Researcher: The target is a DUF6883 domain-containing protein from Desulfobacterales, possibly just one domain of it: MTLGDIVDEIFIDPRKLTHYALNLNSLHGKHKAIVFQKVFNYNQNNHNHLLKQLQNKALKSETFFHSKDKYGSRYTVDIDIEGINKQKGTVRTGWIITKNSNQARLATIYVLKEKK

The starting design is a 94-residue minibinder: DLEEEIEFMADVEQIVQENFMDVPVPFDVIDDVIDKFMEHFEKAYNISKNLITRETLEEMFEEAMSKLDEEDRKKLKKDIDKIIDAILKEVYNQ

How does it sit?

Modeller: Every structure and binding effect here comes from computer prediction, not measurement. The binder's first helix lies against the target's His31, Lys32, Ile34 and Lys38 and reaches Tyr110 and Lys113. The backbone of binder Met21 and Val23 hydrogen-bonds to target His66. From the second helix, Phe27 rests on the target's strands, while acidic side chains meet target His28, Lys30 and Thr108.

Researcher: Can I order Glu13Lys + Glu42Pro without worrying about losing binding?

Modeller: No, binding is predicted to drop. In the first helix, binder Glu13 forms a salt bridge with target Lys32 and a hydrogen bond with His31; in the second, Glu42 pairs with target Lys30. The variant has no reliable placement. Charge repulsion or a helix disrupted by proline could each be responsible.

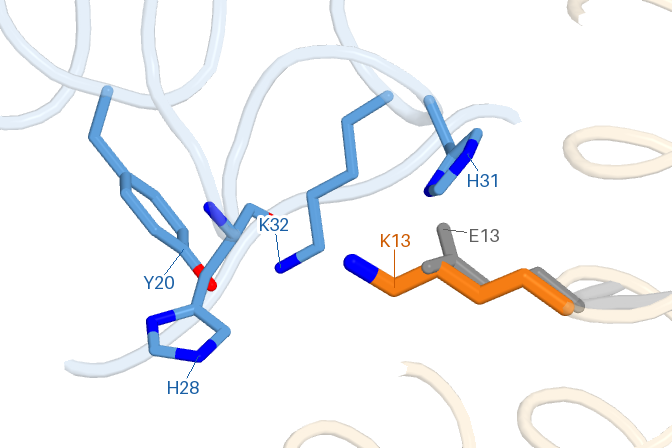
Glu13Lys near target His31 and Lys32, with the old side chain gray, the new one orange and target residues blue. Dashes in these pictures mark polar contacts in a single prediction; the discussion ignores those that don't recur across predictions.

Researcher: Does Lys36Glu + Lys49Pro make this a weaker binder?

Modeller: Not weaker; stronger, in the prediction. Neither position 36, in the second helix, nor 49, in a loop, touches the target steadily before or after, though binder Met38 and Glu42 gain contact with target His31. Shedding positive charge may suit this lysine-rich surface, but the mutations' effects can't be separated. This becomes the parent, the best design so far, on which new variants are built.

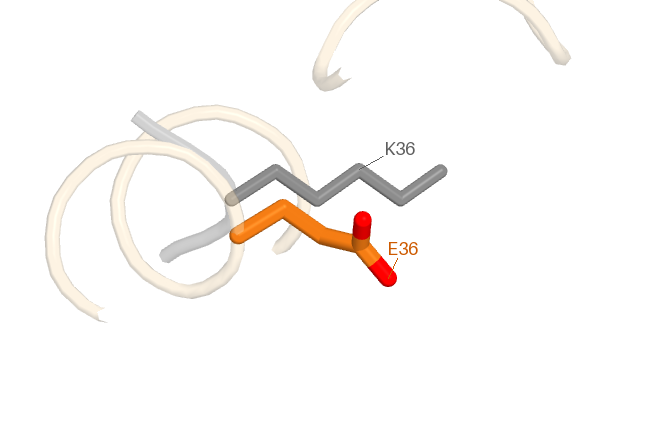
Lys36Glu, with no target residue close enough to be drawn.

Researcher: With Gln17Asp, would the binder hold on more firmly?

Modeller: No, much less firmly, as modelled. Binder Gln17, in the first helix, hydrogen-bonds to target Lys32 and lies against Tyr110. With aspartate, no convincing complex emerges. An acid might seem a good partner for lysine, but this one is probably too short to replace glutamine, and it favors helices less.

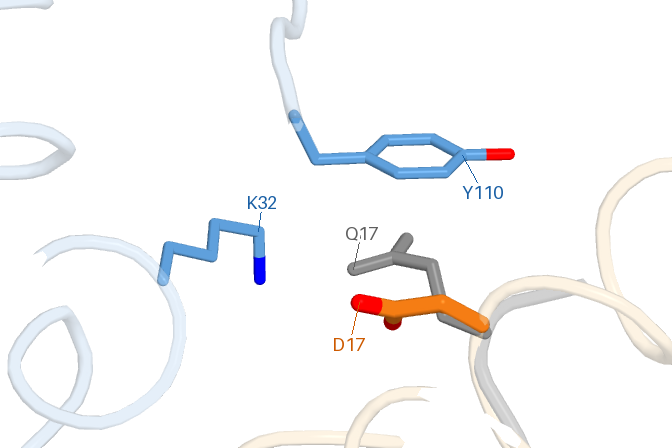
Gln17Asp laid onto the parent's pose, beside target Lys32 and Tyr110.

Researcher: Can the Glu39Ile variant out-bind the parent?

Modeller: Yes, it is predicted to. In the parent's second helix, Glu39 only grazes target Leu27 and His28. Isoleucine packs against Leu27, plausibly a better match for that nonpolar side chain. Binder Asp31 also gains target Tyr20 and Lys32, and Glu36 now hydrogen-bonds to target His28, although Gln17 loses its hydrogen bond and Met21 leaves target Thr108. Ile39 is carried forward.

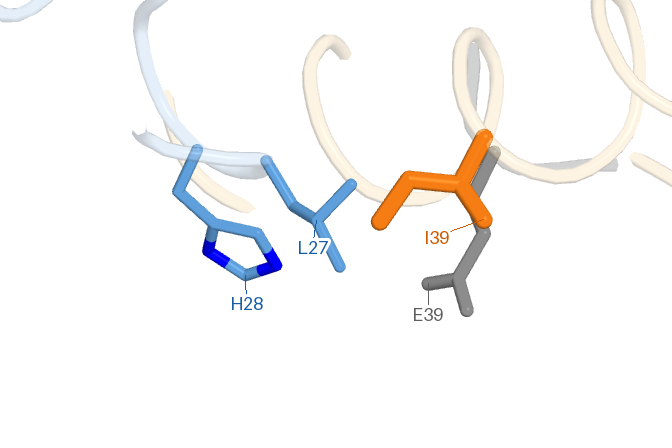
Glu39Ile beside target Leu27 and His28.

Researcher: Can I order Glu7Tyr + Gln14Ser without losing binding?

Modeller: No, expect a large drop. Both sit in the first helix, where Glu7 forms a salt bridge with target Lys38 and Gln14 leans on target Lys113. Their replacements hardly reach those lysines, so lost charge and lost length may both matter. Binder Met21 and Asp31 also slip off target Arg92 and Tyr20, respectively.

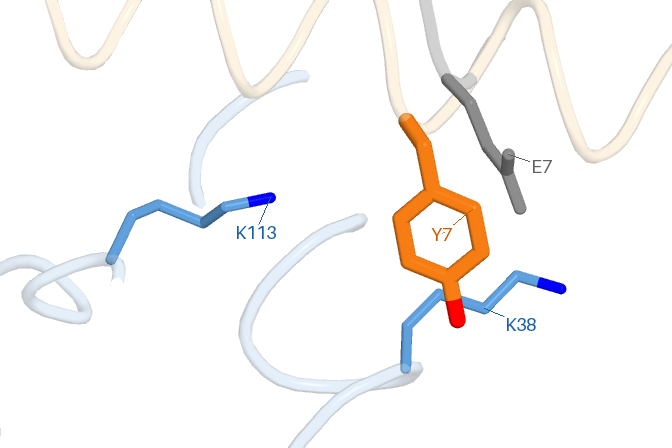
Glu7Tyr beside target Lys38 and Lys113.

Researcher: I was wondering whether Phe27Gln + Met38Leu weakens the binder.

Modeller: Yes, it is predicted to be far weaker. Binder Phe27 nestles among target His66, Arg74, Thr76, Gly94, Trp95, Ala107 and Thr108, while Met38, further along the second helix, touches target His31. The variant finds no dependable pose. I suspect polar glutamine cannot replace that broad, flat ring, but Met38Leu may contribute.

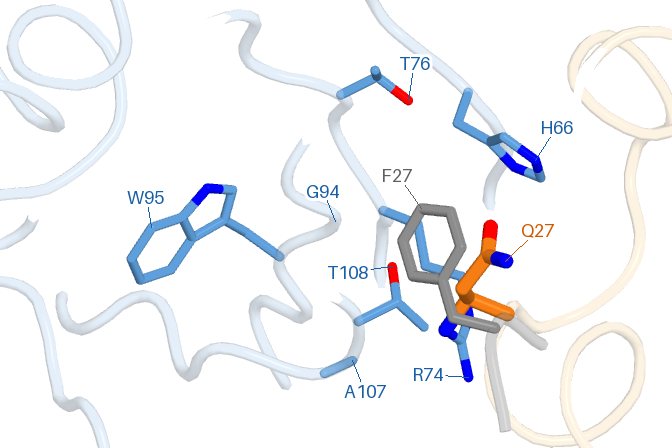
Phe27Gln among target His66, Arg74, Thr76, Gly94, Trp95, Ala107 and Thr108.

Researcher: Would Ile6Gln + Gln14Ile give a firmer hold?

Modeller: No, the computed hold is much looser. In the first helix, Gln6 still meets target Ile34, and Ile14 keeps target Lys113 while adding Val35. Binder Glu13 gains a hydrogen bond to target Lys32's backbone, but Met21 and Asp31 again lose target Arg92 and Tyr20. A polar group against Ile34 may be costly, though these contacts don't explain so large a loss.

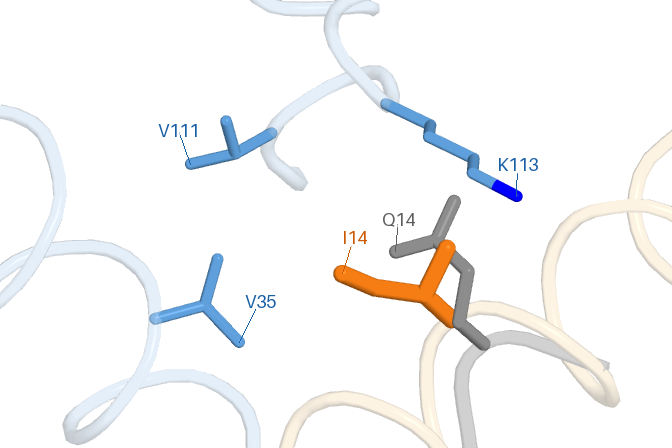
Gln14Ile beside target Val35, Val111 and Lys113.

Researcher: Can Asp22Gly + Glu36Phe out-bind the parent?

Modeller: No, it falls far short in the prediction. Position 22, ending the first helix, only brushes target His66 either way. Phe36 gives up glutamate's hydrogen bond and packing with target His28, and the same Met21 and Asp31 contacts disappear. Glycine might also loosen the backbone that meets His66.

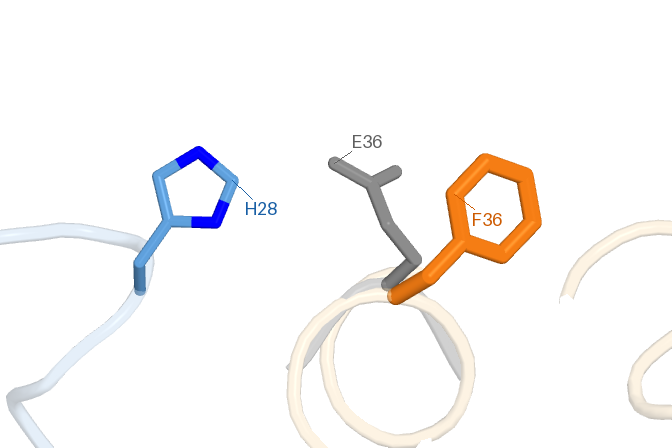
Glu36Phe near target His28.

Researcher: Can I order Pro26Phe + Glu36Lys and keep the binding?

Modeller: No, binding is expected to fall sharply. Binder Pro26, in the loop before Phe27, rests on target Arg74, and Glu36 engages target His28. The variant cannot be placed with confidence. Losing proline's rigidity and restoring a positive charge at 36 are both plausible causes.

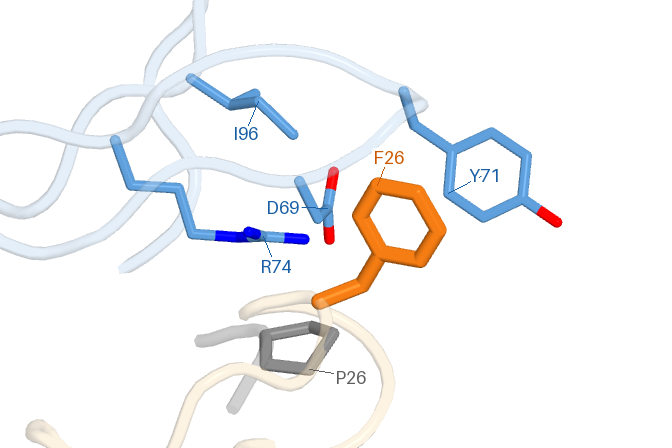
Pro26Phe near target Asp69, Tyr71, Arg74 and Ile96.

Researcher: Does Glu36Arg alone make a weaker binder?

Modeller: Yes, a weaker one, as predicted. Arginine makes no lasting contact, so the hold on target His28 goes, even though binder Gln17 regains its hydrogen bond to target Lys32. This isolates position 36 and suggests that an acid suits His28, consistent with the phenylalanine and lysine variants.

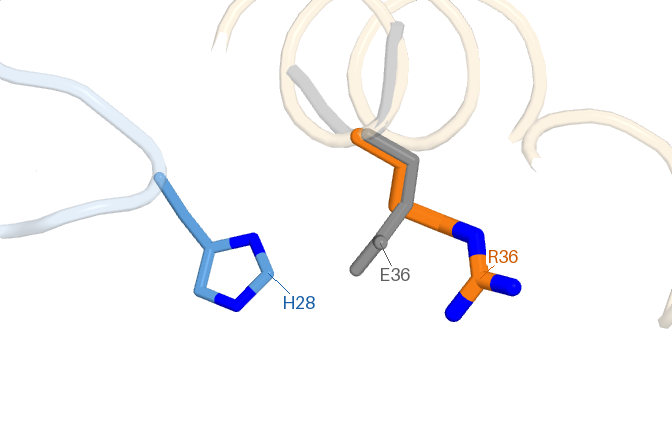
Glu36Arg near target His28.

Researcher: Would the binder grip more firmly with Gln14Arg + Asp31Lys?

Modeller: No, far less firmly in the model. Binder Asp31, in the second helix, touches target Tyr20, pairs with Lys32 and hydrogen-bonds to Thr108, while binder Gln14 lies on target Lys113. No trustworthy pose remains. Each mutation brings positive charge toward a target lysine, so either could repel.

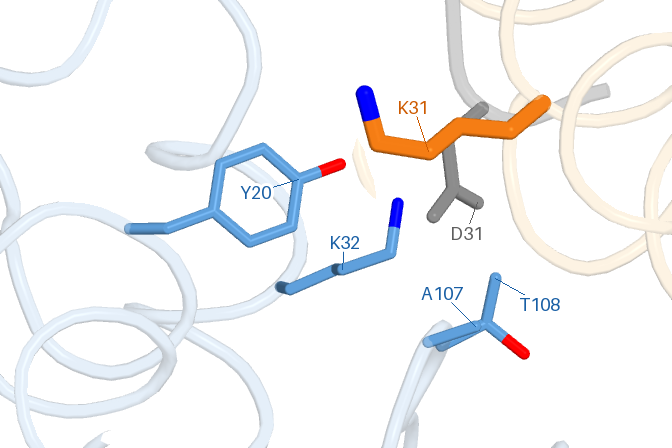
Asp31Lys near target Tyr20, Lys32, Ala107 and Thr108.

Researcher: Can the Gln14Met variant beat the parent?

Modeller: No, its predicted binding falls short. Methionine keeps the contact with target Lys113 and adds Val35, so the contacts don't explain the loss. Every replacement here removes glutamine's neutral amide, which may suit this spot, though only methionine is tested alone.

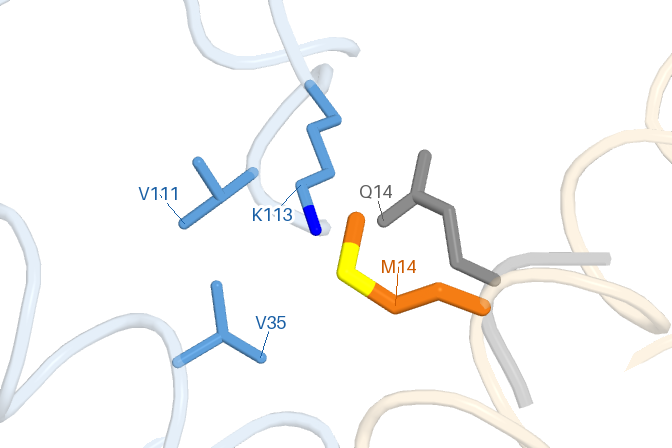
Gln14Met beside target Val35, Val111 and Lys113.

Researcher: Is Glu13Gln + Pro26Tyr safe to order, as far as binding goes?

Modeller: No, binding is expected to drop. Binder Gln13 stays against target His31 but cannot form the salt bridge with Lys32. Binder Tyr26 keeps target Arg74 and adds a hydrogen bond to Asp69. That gain apparently fails to offset the lost charge, the lost proline, or both.

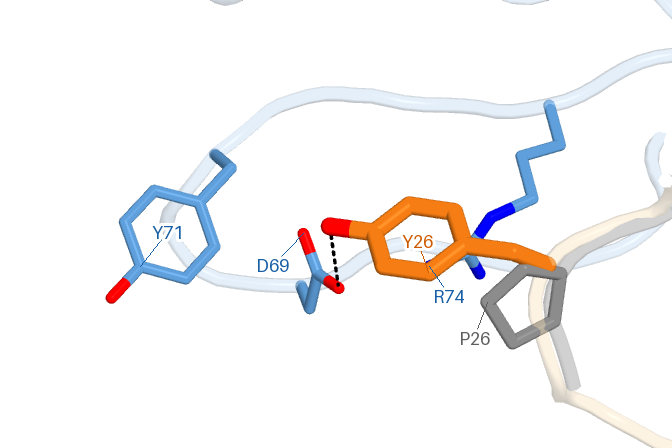
Pro26Tyr beside target Asp69, Tyr71 and Arg74.

Researcher: Could you tell me whether Ile15Thr + Lys82Glu weakens binding?

Modeller: It strengthens it, according to the prediction. Neither original residue has a steady target contact. Thr15, in the first helix, just skims target Lys113, and Glu82, in the fourth, still makes no steady contact. Binder Gln14 gains target Val35 and Gln17 regains Lys32, while Asp11 loses its salt bridge with target Lys113. A more negative binder may help, but the cause is unclear. Both mutations join the parent.

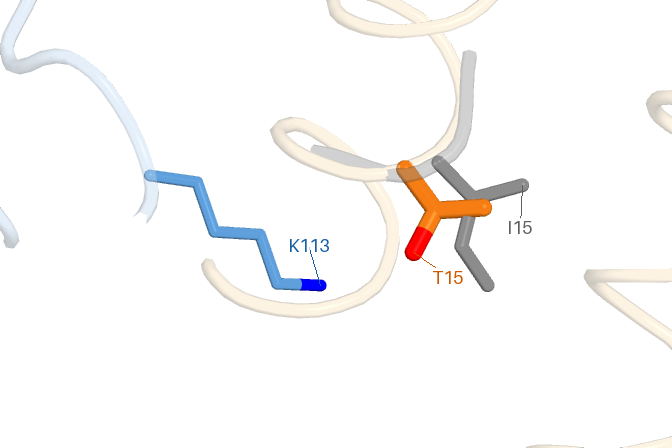
Ile15Thr near target Lys113.

Researcher: Would Glu13Arg + Val25Lys tighten the hold?

Modeller: No, the modelled hold is far weaker. Binder Arg13 hydrogen-bonds to target Tyr20 and still touches His31, but puts positive charge beside Lys32, where glutamate makes a salt bridge. Loop position 25 has only glancing contacts either way. Binder Gln14, Gln17 and Asp31 also lose contacts. All the replacements at 13 remove the acid and fare worse, which suggests it matters, though each comes with another mutation.

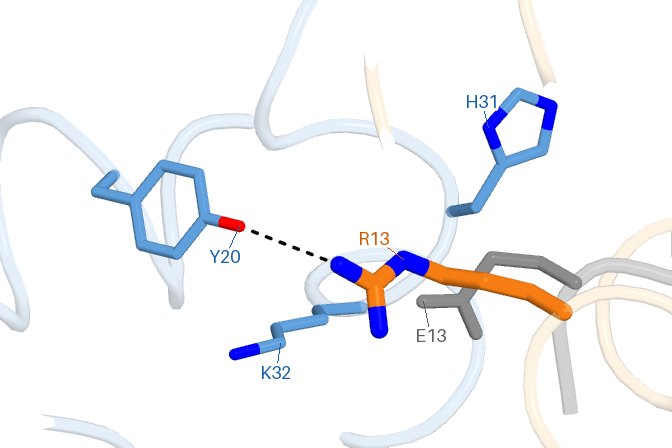
Glu13Arg beside target Tyr20, His31 and Lys32.

Researcher: Can Ala10Ile + Ile34Ala out-bind the parent?

Modeller: Yes, the prediction says it can. In the first helix, Ala10 touches the target's Ile34, and the larger isoleucine reaches its Val35 too, which binder Gln14 now leaves. The binder's own position 34, in the second helix, has no steady target contact either way. Binder Glu18 gains a salt bridge with target Arg92 and a hydrogen bond and packing with Tyr110. Fuller nonpolar packing is a plausible reason, but neither mutation is tested alone. Both are kept.

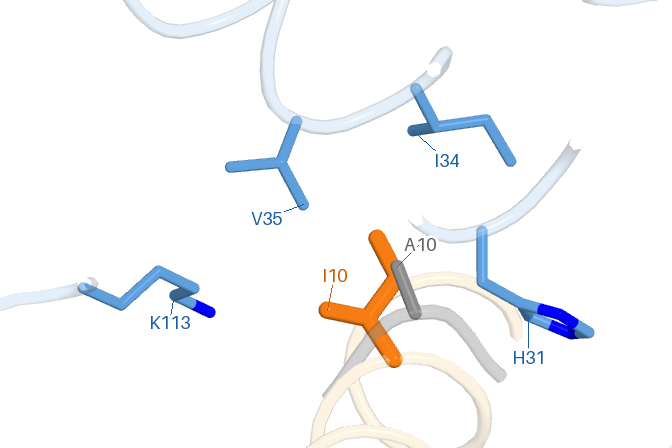
Ala10Ile near target His31, Ile34, Val35 and Lys113.

Researcher: Can I order Val23Tyr + Asp35Asn without worrying about binding?

Modeller: No, a drop is predicted. Loop position 23 keeps its backbone hydrogen bond to target His66. In the second helix, Asn35 retains the hydrogen bond to target Tyr20 and adds one to His28's backbone, but no longer packs against Tyr20. Binder Asp31 also loses its salt bridge with target Lys32. Removing an acid may unsettle this polar cluster, though the bulky tyrosine could contribute.

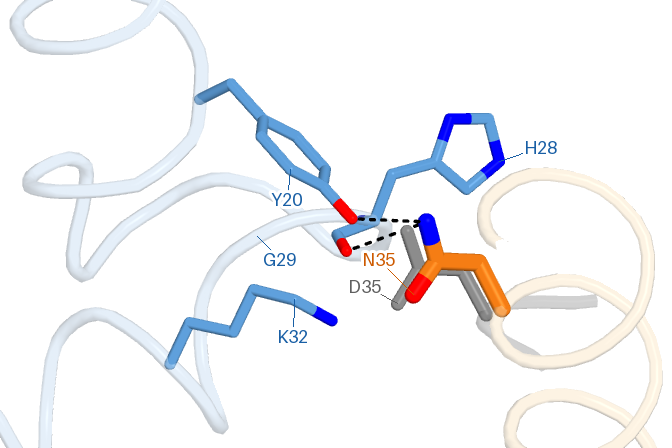
Asp35Asn beside target Tyr20, His28, Gly29 and Lys32.

Researcher: Which design comes out best?

Modeller: The one carrying Ala10Ile + Ile15Thr + Ile34Ala + Lys36Glu + Glu39Ile + Lys49Pro + Lys82Glu. It has a confidently modelled interface and is predicted to bind far better than the start.

Its sequence is: DLEEEIEFMIDVEQTVQENFMDVPVPFDVIDDVADEFMIHFEKAYNISPNLITRETLEEMFEEAMSKLDEEDRKKLKKDIDEIIDAILKEVYNQ

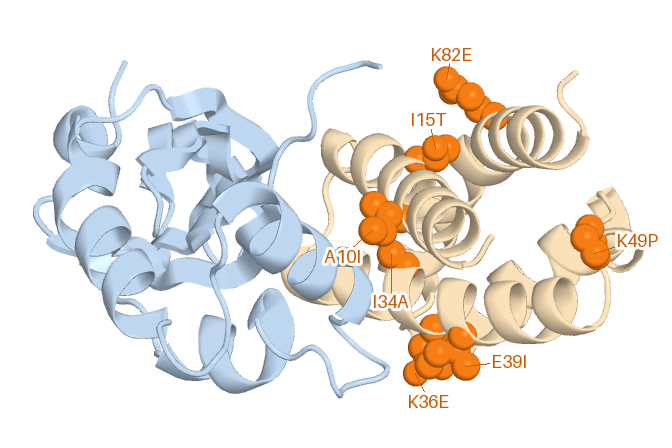
The final complex, with the target pale blue, the binder pale orange and side chains that differ from the start as orange spheres.

Researcher: So what does this target want from a binder?

Modeller: The predictions favor acids facing its lysines and histidines: binder Glu7 and Asp11 by target Lys38 and Lys113, Glu13 and Asp31 by Lys32, Asp35 and Glu36 by His28, and Glu42 by Lys30 and His31. Binder Glu18 likewise pairs with target Arg92.

They also favor nonpolar side chains at particular spots: binder Phe27 on the target's strands, Ile6 and Ile10 on the helical patch of Ile34 and Val35, and Ile39 on Leu27. Glutamine is preferred at binder positions 14 and 17, and the Met21 to Pro26 stretch is best left as it is, with its backbone meeting target His66. Single mutations support Gln14, Gln17, Glu36 and Ile39 directly; the rest relies on paired mutations or modelled contacts.

The predictions argue against positive charge near the target's lysines and histidines, against shortening Gln17, and against a polar replacement for Phe27. An extra contact is no guarantee either, since several variants gain one and are still predicted to bind less well.